Editing a nanobody against the reductase subunit of glycine betaine monooxygenase

An aspartate in a loop of the target meets two of the nanobody's binding loops at once, making it the most distinctive residue of this site. Around the interface lie several arginines and a proline-containing stretch leading into a helix. The target is BmoB, the glycine betaine monooxygenase reductase subunit of Chromohalobacter israelensis. All structures and binding changes here come from a computational model, not from measurement.

Target sequence: MTQNFFNPVTTQTWTNGRHNVRCVKVIQETWDVRTFCFMADQPVLFFFKPGQFVTLELEIDGEAVMRSYTISSSPSVPYSFSITVKRLPDGRVSNWLHENLQVGSELVVHGPVGDFNVIDYPADKVLMLSGGVGVTPLMSMTRWFFDTNANVDLQFVHSARTPRDIIFHRELEHIFSRIPDFRLHIVCERGDESGEPWAGFRGYLAQAMLELMVPDYLEREIFCCGPTPYMKAVKQVLKSNGFDMSHYHEESFGATPADVRADVEELAEQAEAEMEAVDTADMLQVEFSNSGKSIRIMPEETVHAAAAKLGLHIPKACGMGICGTCKVKKLAGEVTMEHNGGITEEDEADGYILSCCSTPKSHVAIEF

Starting nanobody: EVQLVESGGRLVRTGGSLRLSCAASGFTFDYYSMSWFRQAPGKEREVVADINWESGYTWHADFVKGRFTISRDNAKNTVYLQMNSLKPEDTAVYYCAREDSEHFGEYDHWGQGTQVTVSS

Structure prediction before any mutation:
């Protein structure tokens, strides 16, 4: 077998899209957390913004399943990327990954995507706040700052249930011991059941504890990821102390599965459209604001026909621009309207068009 | 099978009190944050309160602040909503929901809801 060597000058970087990857390493991080490392079969540089995520495309029990995970590795080592997965006792995907994903396993991932990242919000002083598995995007950011010798003053406060639940504990201690401007604080809600003493902070992150750990927290760019009650508690402390929330960033997975499903469907649709002589390149969007529906149509198609394709019923009688029955209000955009007296100059001045004889010249929005 | 079963919703007078319960089964309860949502007729579902798995982090929406208290009993696999000083505006179906532990802000299981009606 011929070895493939990375040529860092000529090796292509991945871009947002669908990728075939293979698991090359599995790391047991804690008793219930594993890290899975992936490479492509052909040389690829896995650059991304630290904090971004990928979405796994899986088949579990004959069903297609999509599940997003943050990239926990740093793009400073771009020859592979990693995700970190906590096994949930009743979790379908997390258990399947722990039980079935091994070295040599192949899968499809989508990405990288995500607006929660340190590249778009540069700052000299940073505070990272994580709860539980929410540490994963912040670990990517921390590794990036460490590996790139970033000139940043970094404070990291991590909340875990017990000491045995601290994900990446040894590596965090190593990183934060090596850089004078890096400080790590770990809060455990309880001690270990083994009876070993926990010498760090105990309880829940509260204003008094945060002030003790990071006295200048109100001067920092803040990145937060954890369970919703944790993140809301953090925001309450910040807001009640007059923090400028434009410097507060939190992980938002809320639209992630829908965004990824749209990306997957869009890519499949693009492949079909590319095989067709790209008739859609000339299409214009018609949005119907009251219904929340939109469609792309050719410039020769009428607004009335666009509505009909969406199942919207704009009244129409003559269809020739005489009777005015198809009159609708245009909120935005331009149309070519060829009417025969079915609309007054006052109506046109008020933004009305006859949908049956109006074709788009631009993207348009219709009040319907 | 994951199940969330709300109970305790009923008709009460303005100013009254009520405690909702959500019994959880089929999962390891203390691994998950839990929330109460409500949906009034003709309105969108809205979050009322959140609680972390160990009760140390709670949040209450401004419109119930000082009147409602979320709590949980991990030994009984139950989350509660204590509702005091009830107003007609609190009339809604109340839902218990489990937060996805890896996709924060998403809820992967919901109860069927319990009706609370507050009369003038």
């Amino acid at each position: 077998m011929t070895q493939n060597f990375f040529n860092p000058v000529t090796t292509q970087t991945w871009t947002n899209g669908r990728h075939n990857v293979r698991c090359v390493k599995v790391i047991q991080e804690t008793w219930d957390v594993r890290t899975f490392c992936f490479m492509a079969d052909q040389p690829v540089l896995f650059f991304f913004k630290p904090g971004q995520f990928v979405t796994l495309e899986l088949e579990i029990d004959g069903e297609a399943v999509m599940r997003s995970y943050t990239i926990s590795s740093s793009p400073s080592v771009p020859y592979s990327f990693s995700i970190t997965v906590k096994r949930l006792p009743d979790g379908r995907v997390s258990n399947w990954l722990h039980e079935n994903l091994q070295v040599g396993s192949e899968l499809v991932v989508h990405g990288p995507v995500g607006d929660f990242n340190v590249i778009d919000y540069p700052a000299d002083k940073v505070l990272m706040l994580s709860g539980g598995v929410g540490v994963t995007p912040l670990m990517s950011m921390t590794r990036w700052f460490f590996d790139t010798n970033a000139n940043v003053d970094l404070q990291f406060v991590h909340s875990a249930r017990t000491p045995r639940d601290i994900i990446f504990h040894r590596e965090l201690e190593h990183i934060f011991s090596r850089i004078p401007d890096f400080r790590l604080h770990i809060v455990c809600e309880r001690g270990d059941e083994s009876g070993e003493p926990w010498a760090g902070f105990r309880g829940y992150l509260a204003q008094a504890m945060l002030e003790l750990m990071v006295p200048d927290y109100l001067e920092r760019e803040i990145f937060c990821c954890g369970p919703t009650p944790y993140m809301k508690a953090v925001k309450q402390v910040l807001k009640s102390n007059g923090f400028d929330m434009s410097h507060y960033h939190e992980e938002s997975f809320g639209a992630t599965p829908a965004d990824v499903r749209a990306d997957v469907e869009e890519l499949a649709e693009q492949a079909e459209a590319e095989m067709e002589a790209v008739d859609t390149a000339d299409m214009l969007q018609v949005e119907f604001s009251n219904s929340g529906k939109s469609i792309r149509i050719m410039p020769e198609e009428t607004v009335h026909a666009a509505a009909a394709k969406l199942g919207l019923h704009i009244p129409k009688a003559c269809g020739m621009g005489i009777c005015g029955t198809c009159k609708v209000k245009k909120l935005a955009g331009e149309v070519t309207m060829e009417h025969n007296g079915g609309i007054t100059e006052e109506d046109e001045a008020d933004g009305y068009i006859l949908s049956c004889c109006s074709t788009p010249k631009s993207h348009v929005a219709i009040e319907f | 099978e994951v199940q969330l079963v709300e109970s305790g919703g009923r008709l009460v007078r303005t100013g009254g009190s009520l405690r909702l319960s959500c019994a959880a089964s089929g999962f390891t309860f203390d691994y998950y944050s839990m929330s109460w949502f409500r949906q009034a007729p003709g309105k969108e579902r809205e979050v009322v309160a959140d609680i972390n798995w160990e009760s140390g982090y709670t949040w209450h929406a401004d419109f119930v602040k000082g009147r409602f208290t979320i709590s949980r009993d991990n030994a009984k696999n139950t989350v509660y909503l204590q509702m005091n000083s009830l107003k007609p505006e609190d009339t809604a179906v109340y839902y218990c929901a489990r937060e996805d532990s890896e996709h924060f802000g998403e809820y992967d299981h919901w109860g069927q809801g319990t009706q609370v009606t507050v009369s003038s």

Numbering runs sequentially along each chain, not by an antibody scheme. At the start, the binder's CDR1 loop lies against target Pro89 and that aspartate, Asp90. CDR2 covers target Arg161, Glu189, Arg190 and Tyr204, while CDR3 reaches target Arg67, Asp90 and Thr228. Each mutant is compared with the working design, the best one so far.

The first mutant changes binder Trp53 to Phe in CDR2. The tryptophan rests against target Arg161 and Pro227 and hydrogen-bonds to Glu189. The edit is predicted to be deleterious and is dropped. Phenylalanine keeps only the Pro227 contact, and the binder shifts position. A smaller ring with no hydrogen-bond donor probably suits this charged patch less well.

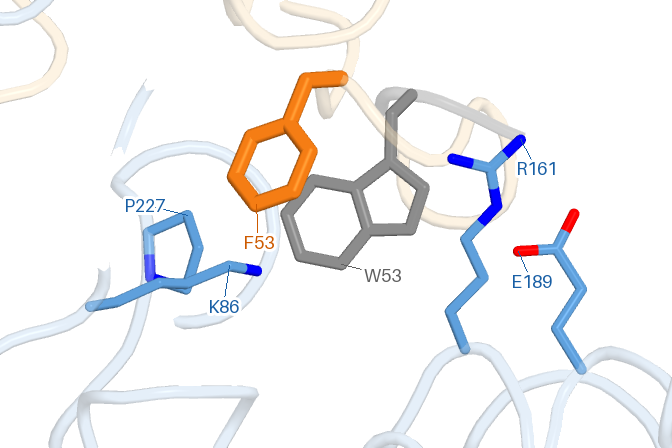
Binder Trp53 to Phe, with the old side chain gray, the new one orange, and target Lys86, Arg161, Glu189 and Pro227 blue. The close-ups each come from a single predicted structure, whose polar contacts are dashed; the text follows the consensus of the predictions, so the two can differ.

Next come binder Phe27 to Leu in CDR1 and Asn52 to Ser in CDR2, where the old residues touch target Asp90 and Pro229, respectively. This mutant is expected to be a stronger binder and becomes the working design. Ser52 stays against Pro229, while Leu27 only grazes Asp90, which binder Val2 now contacts. Serine may fit more easily beside the proline, but neither edit can be credited separately.

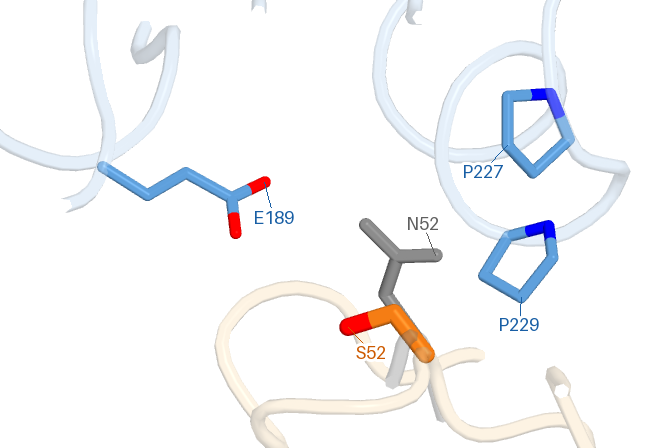
Binder Asn52 to Ser, with target Glu189, Pro227 and Pro229.

Another mutant combines binder Gly26 to Lys, Tyr31 to Asp and Arg98 to Asn. In CDR1, Gly26 brushes target Asp90 and Tyr31 lies on Pro89; in CDR3, Arg98 forms a salt bridge with Asp90. The set is predicted to be neutral and is not kept. Asn98 loses the bridge, but Asp31 forms one with target Arg161 and touches Leu88, so one charge pair may offset the other.

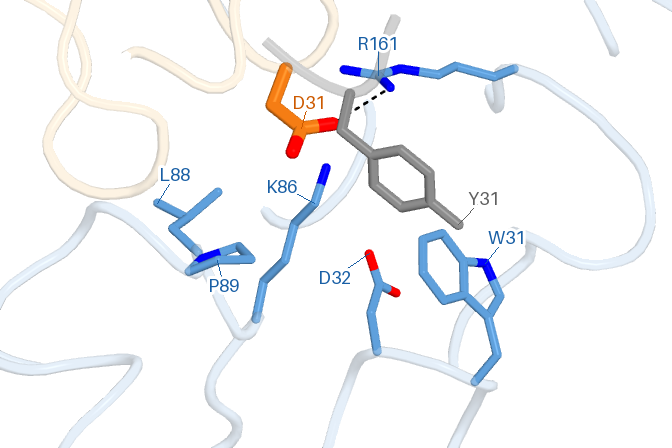
Binder Tyr31 to Asp, with target residues including Lys86, Leu88, Pro89 and Arg161.

Binder Leu27 to Phe then accompanies Glu54 to Asp and Ser55 to Thr in CDR2. Leu27 scarcely reaches target Asp90, and Ser55 has no stable partner. Glu54 pairs with target Arg190 and meets Tyr204 through packing and a backbone hydrogen bond. The combination is predicted to be slightly beneficial and is carried forward. Phe27 again rests on Asp90, Asp54 engages both Arg190 and Tyr204, and Thr55 stays free. Binder Trp53 trades target Pro227 for Arg190, suggesting a small repacking, though which edit helps is unresolved.

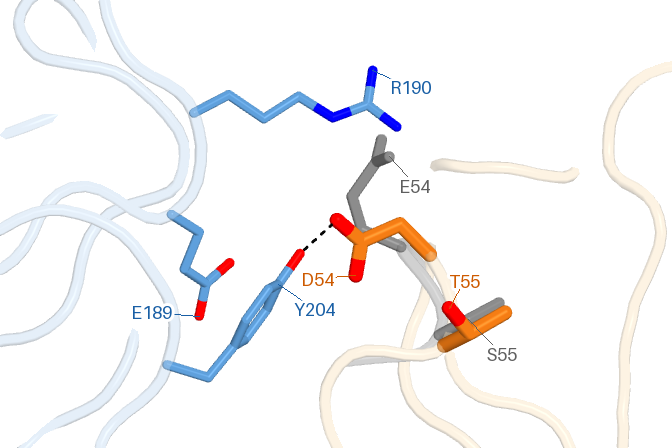
Binder Glu54 to Asp and Ser55 to Thr, with target Glu189, Arg190 and Tyr204.

The next edits are binder Gly26 to His, Phe27 to Tyr and Glu102 to Ala. The first two positions border target Asp90. Glu102, in CDR3, forms a salt bridge with target Arg67, hydrogen-bonds to Tyr69 and touches Leu88. A slightly weaker binder is expected, so the working design stands. Ala102 retains little contact, and although Tyr27 still touches Asp90, binder Tyr32 and Arg98 lose their bonds to it. Either loss could account for the decline.

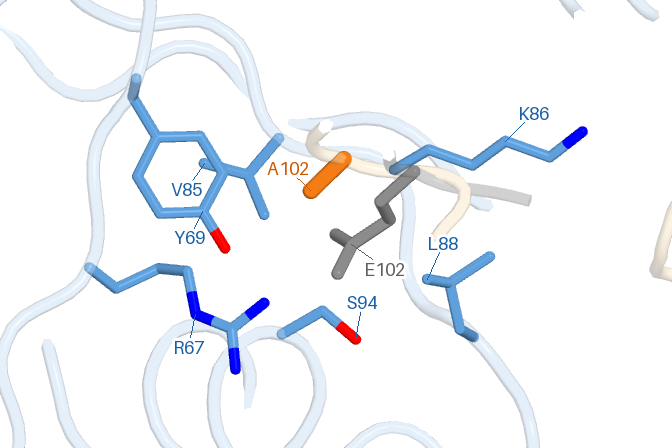
Binder Glu102 to Ala, with target residues including Arg67, Tyr69 and Leu88.

Three binder aspartates now change together: Asp50 to Lys, Asp54 to Ile and Asp100 to Glu. They form salt bridges with target Lys232, Arg190 and Arg67, respectively. The mutant is predicted to be strongly deleterious and is discarded. The model cannot place it reliably, so its contacts cannot be interpreted. Removing two acids and putting a lysine opposite a lysine plausibly spoils the charge match with this basic surface.

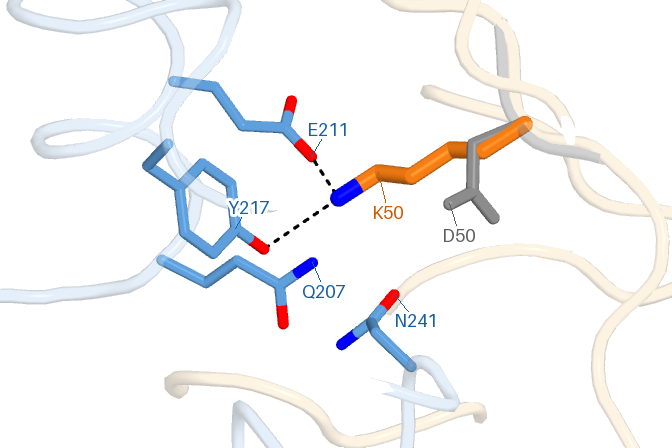
Binder Asp50 to Lys, with the old binder overlaid on the new pose and target Gln207, Glu211, Tyr217 and Asn241 drawn.

The following mutant carries binder Tyr31 to Phe, Thr55 to Ser, Thr58 to Val and Gly105 to Asn. Tyr31 touches target Pro89 and bonds through its backbone to Arg161, while the backbone of Gly105, in CDR3, bonds to target Thr228. Neither CDR2 threonine has a lasting contact. Predicted to be slightly beneficial, these edits enter the working design. The new residues keep the same partners, so the contacts offer no clear explanation.

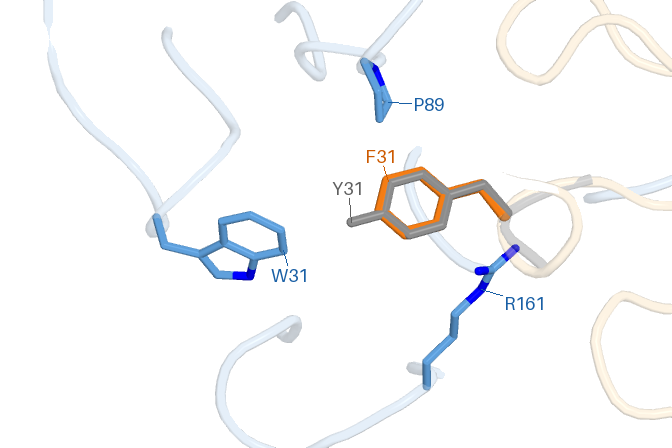
Binder Tyr31 to Phe, with target Trp31, Pro89 and Arg161.

Binder Trp53 to Tyr is tested alone. The tryptophan now lies against target Arg161 and Arg190 and hydrogen-bonds to Glu189. The result is expected to be a slightly weaker binder and is set aside. Tyrosine preserves these contacts, probably because it also combines a ring with a donor, unlike phenylalanine. The small cost may arise elsewhere, as binder Asp30 and Tyr32 lose hydrogen bonds to target Arg161 and Asp90.

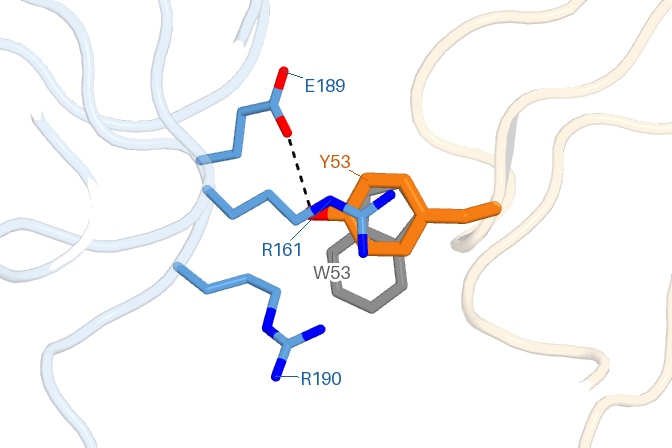
Binder Trp53 to Tyr, with the old binder overlaid on the new pose and target Arg161, Glu189 and Arg190 drawn.

Next are binder Ser35 to Gly in CDR1, Ala61 to Lys in the framework and Asn105 to Gly. Only Asn105 has a steady contact, its backbone bond to target Thr228. The predicted effect is neutral, and nothing is adopted. Glycine keeps that bond, which needs no side chain. Binder Asp54 loses its bridge to target Arg190 while binder Glu46 gains one to target Arg261, perhaps an even trade.

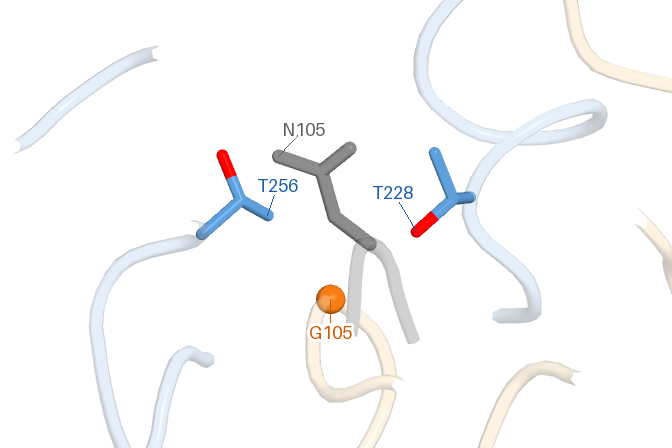
Binder Asn105 to Gly, with target Thr228 and Thr256.

Binder Asn105 to Ser alters the same partner of target Thr228 on its own. It too is predicted to be neutral, and asparagine stays. Serine keeps the backbone bond and adds a side-chain hydrogen bond to Thr228. Such a bond may gain little if it merely replaces one to water.

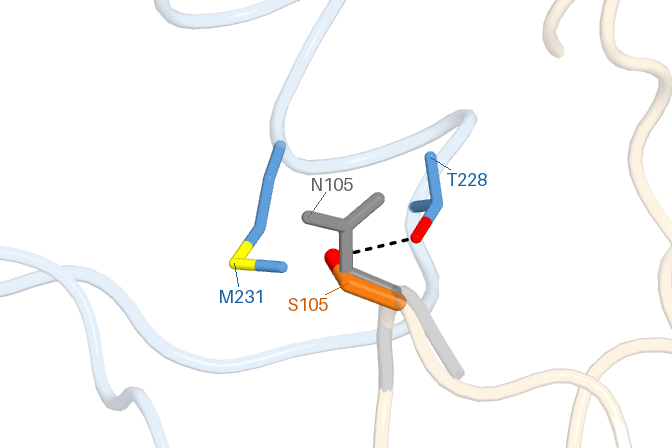
Binder Asn105 to Ser, with target Thr228 and Met231.

Binder Phe31 to Tyr, Trp53 to Tyr and Ser101 to Ala place an edit in each CDR. Phe31 contacts target Pro89 and Arg161, Trp53 contacts Arg161, Glu189 and Arg190, and Ser101 touches Leu88. This mutant is expected to be a stronger binder and replaces the working design. Tyr31 adds a hydrogen bond to target Lys86 and packing against Lys86 and Leu88, while Tyr53 and Ala101 keep their predecessors' partners. Since Tyr53 alone was slightly unfavorable, the gain may come from the restored hydroxyl at 31, a less polar side chain beside Leu88, or the combination.

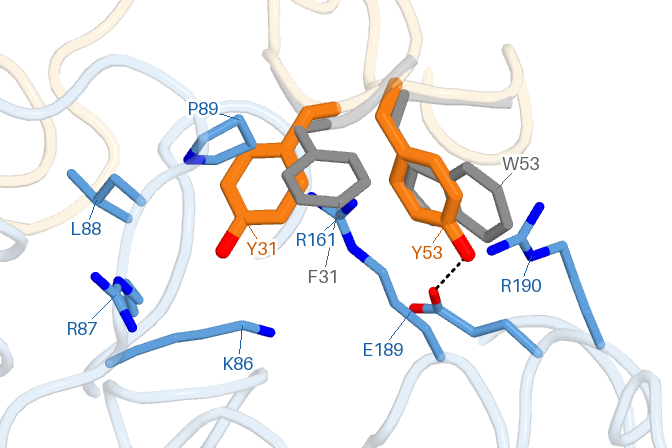
Binder Phe31 to Tyr and Trp53 to Tyr, with target residues including Lys86, Leu88, Arg161, Glu189 and Arg190.

Binder Phe27 to Arg is then paired with Asn105 to Gly, at residues touching target Asp90 and Thr228, respectively. Predicted binding is essentially unchanged, and neither edit is kept. Gly105 retains the backbone bond, but Arg27 finds no stable partner despite the nearby acid. Binder Thr28 takes up contact with Asp90, possibly compensating.

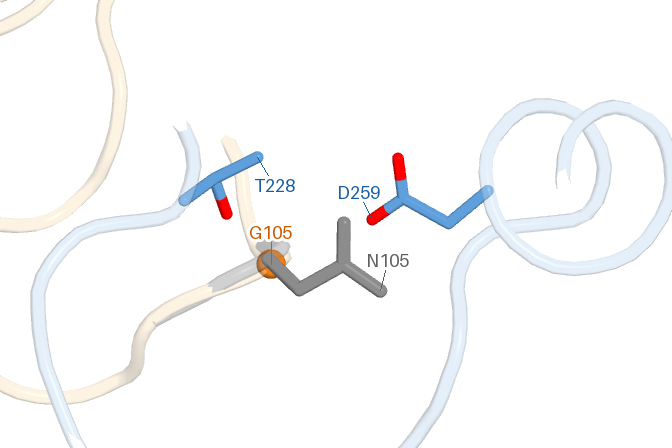
Binder Asn105 to Gly, with the old binder overlaid on the new pose and target Thr228 and Asp259 drawn.

Another pair is binder Tyr53 to Glu and His103 to Lys. Tyr53 engages target Arg161, Glu189 and Arg190. His103, in CDR3, sits against target Arg67, Ser68 and Phe253 and hydrogen-bonds to the Ser68 backbone. A far weaker binder is expected, and the mutant is dropped. Glu53 keeps only a glancing contact with Arg161, while Lys103 loses the hydrogen bond and brings positive charge close to Arg67. Lost ring packing and repulsion probably both contribute.

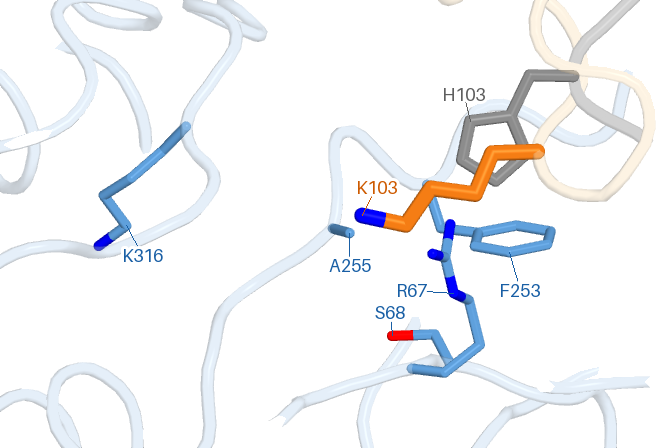
Binder His103 to Lys, with target residues including Arg67, Ser68, Phe253 and Ala255.

Binder His103 to Leu changes only that histidine, the neighbor of target Arg67, Ser68 and Phe253. The edit is predicted to be slightly deleterious, so histidine remains. Leucine touches the same residues but cannot bond to the Ser68 backbone, and binder Tyr32 and Arg98 release target Asp90. Bulk seems to do only part of the histidine's job.

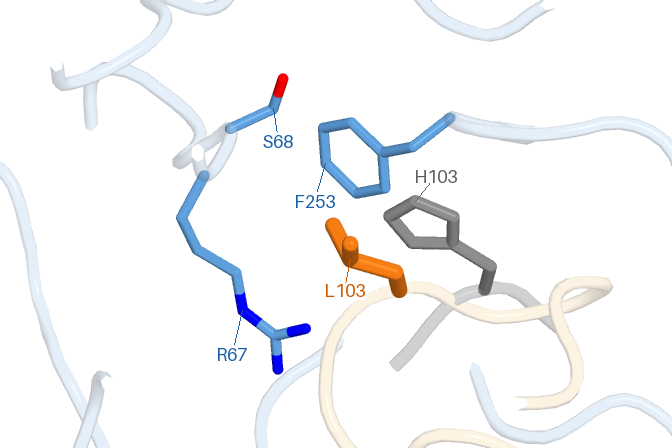
Binder His103 to Leu, with target Arg67, Ser68 and Phe253.

The best design overall is the working design that gained Tyr31, Tyr53 and Ala101 together. Its net edits are Asn52 to Ser, Trp53 to Tyr, Glu54 to Asp, Thr58 to Val, Ser101 to Ala and Gly105 to Asn. It has a confidently modelled interface and is expected to be a far stronger binder than the start.

Final nanobody: EVQLVESGGRLVRTGGSLRLSCAASGFTFDYYSMSWFRQAPGKEREVVADISYDSGYVWHADFVKGRFTISRDNAKNTVYLQMNSLKPEDTAVYYCAREDAEHFNEYDHWGQGTQVTVSS

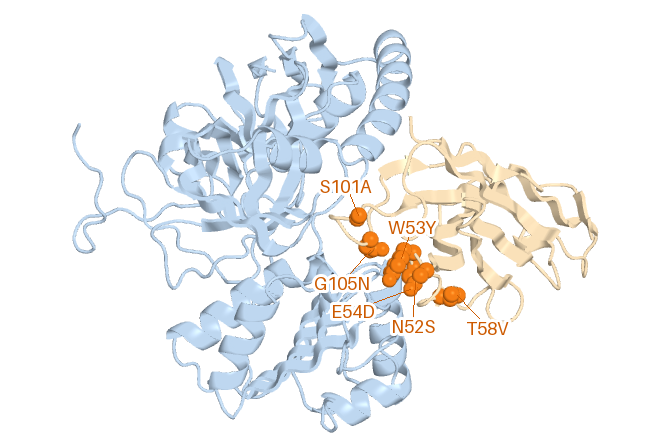
The whole final complex, with the target pale blue, the binder pale orange and side chains that differ from the start as orange spheres.

Against this target, the predictions favor a binder that offers acids to the basic residues and rings that can also hydrogen-bond. Binder Asp50 faces target Lys232, Asp54 lies by Tyr204 near Arg190, and Asp100 and Glu102 face Arg67. The favored rings are Trp or Tyr at binder position 53, His at 103 and, less certainly, Tyr at 31. Small residues at 52 and 101 accompany predicted gains, though neither is tested alone.

Binder Tyr32 and Arg98 hold target Asp90, and the unedited binder Tyr57, Trp59, Glu99 and Phe104 cover the target stretch from Cys225 to Ala233. Binder position 105 bonds through its backbone and accepts Gly, Ser or Asn, and position 27 also appears tolerant. The predictions disfavor losing the hydrogen-bonding ring at 53 or 103, and are worst for combinations that put a lysine opposite a basic target residue while also removing CDR2's acids or its ring at 53.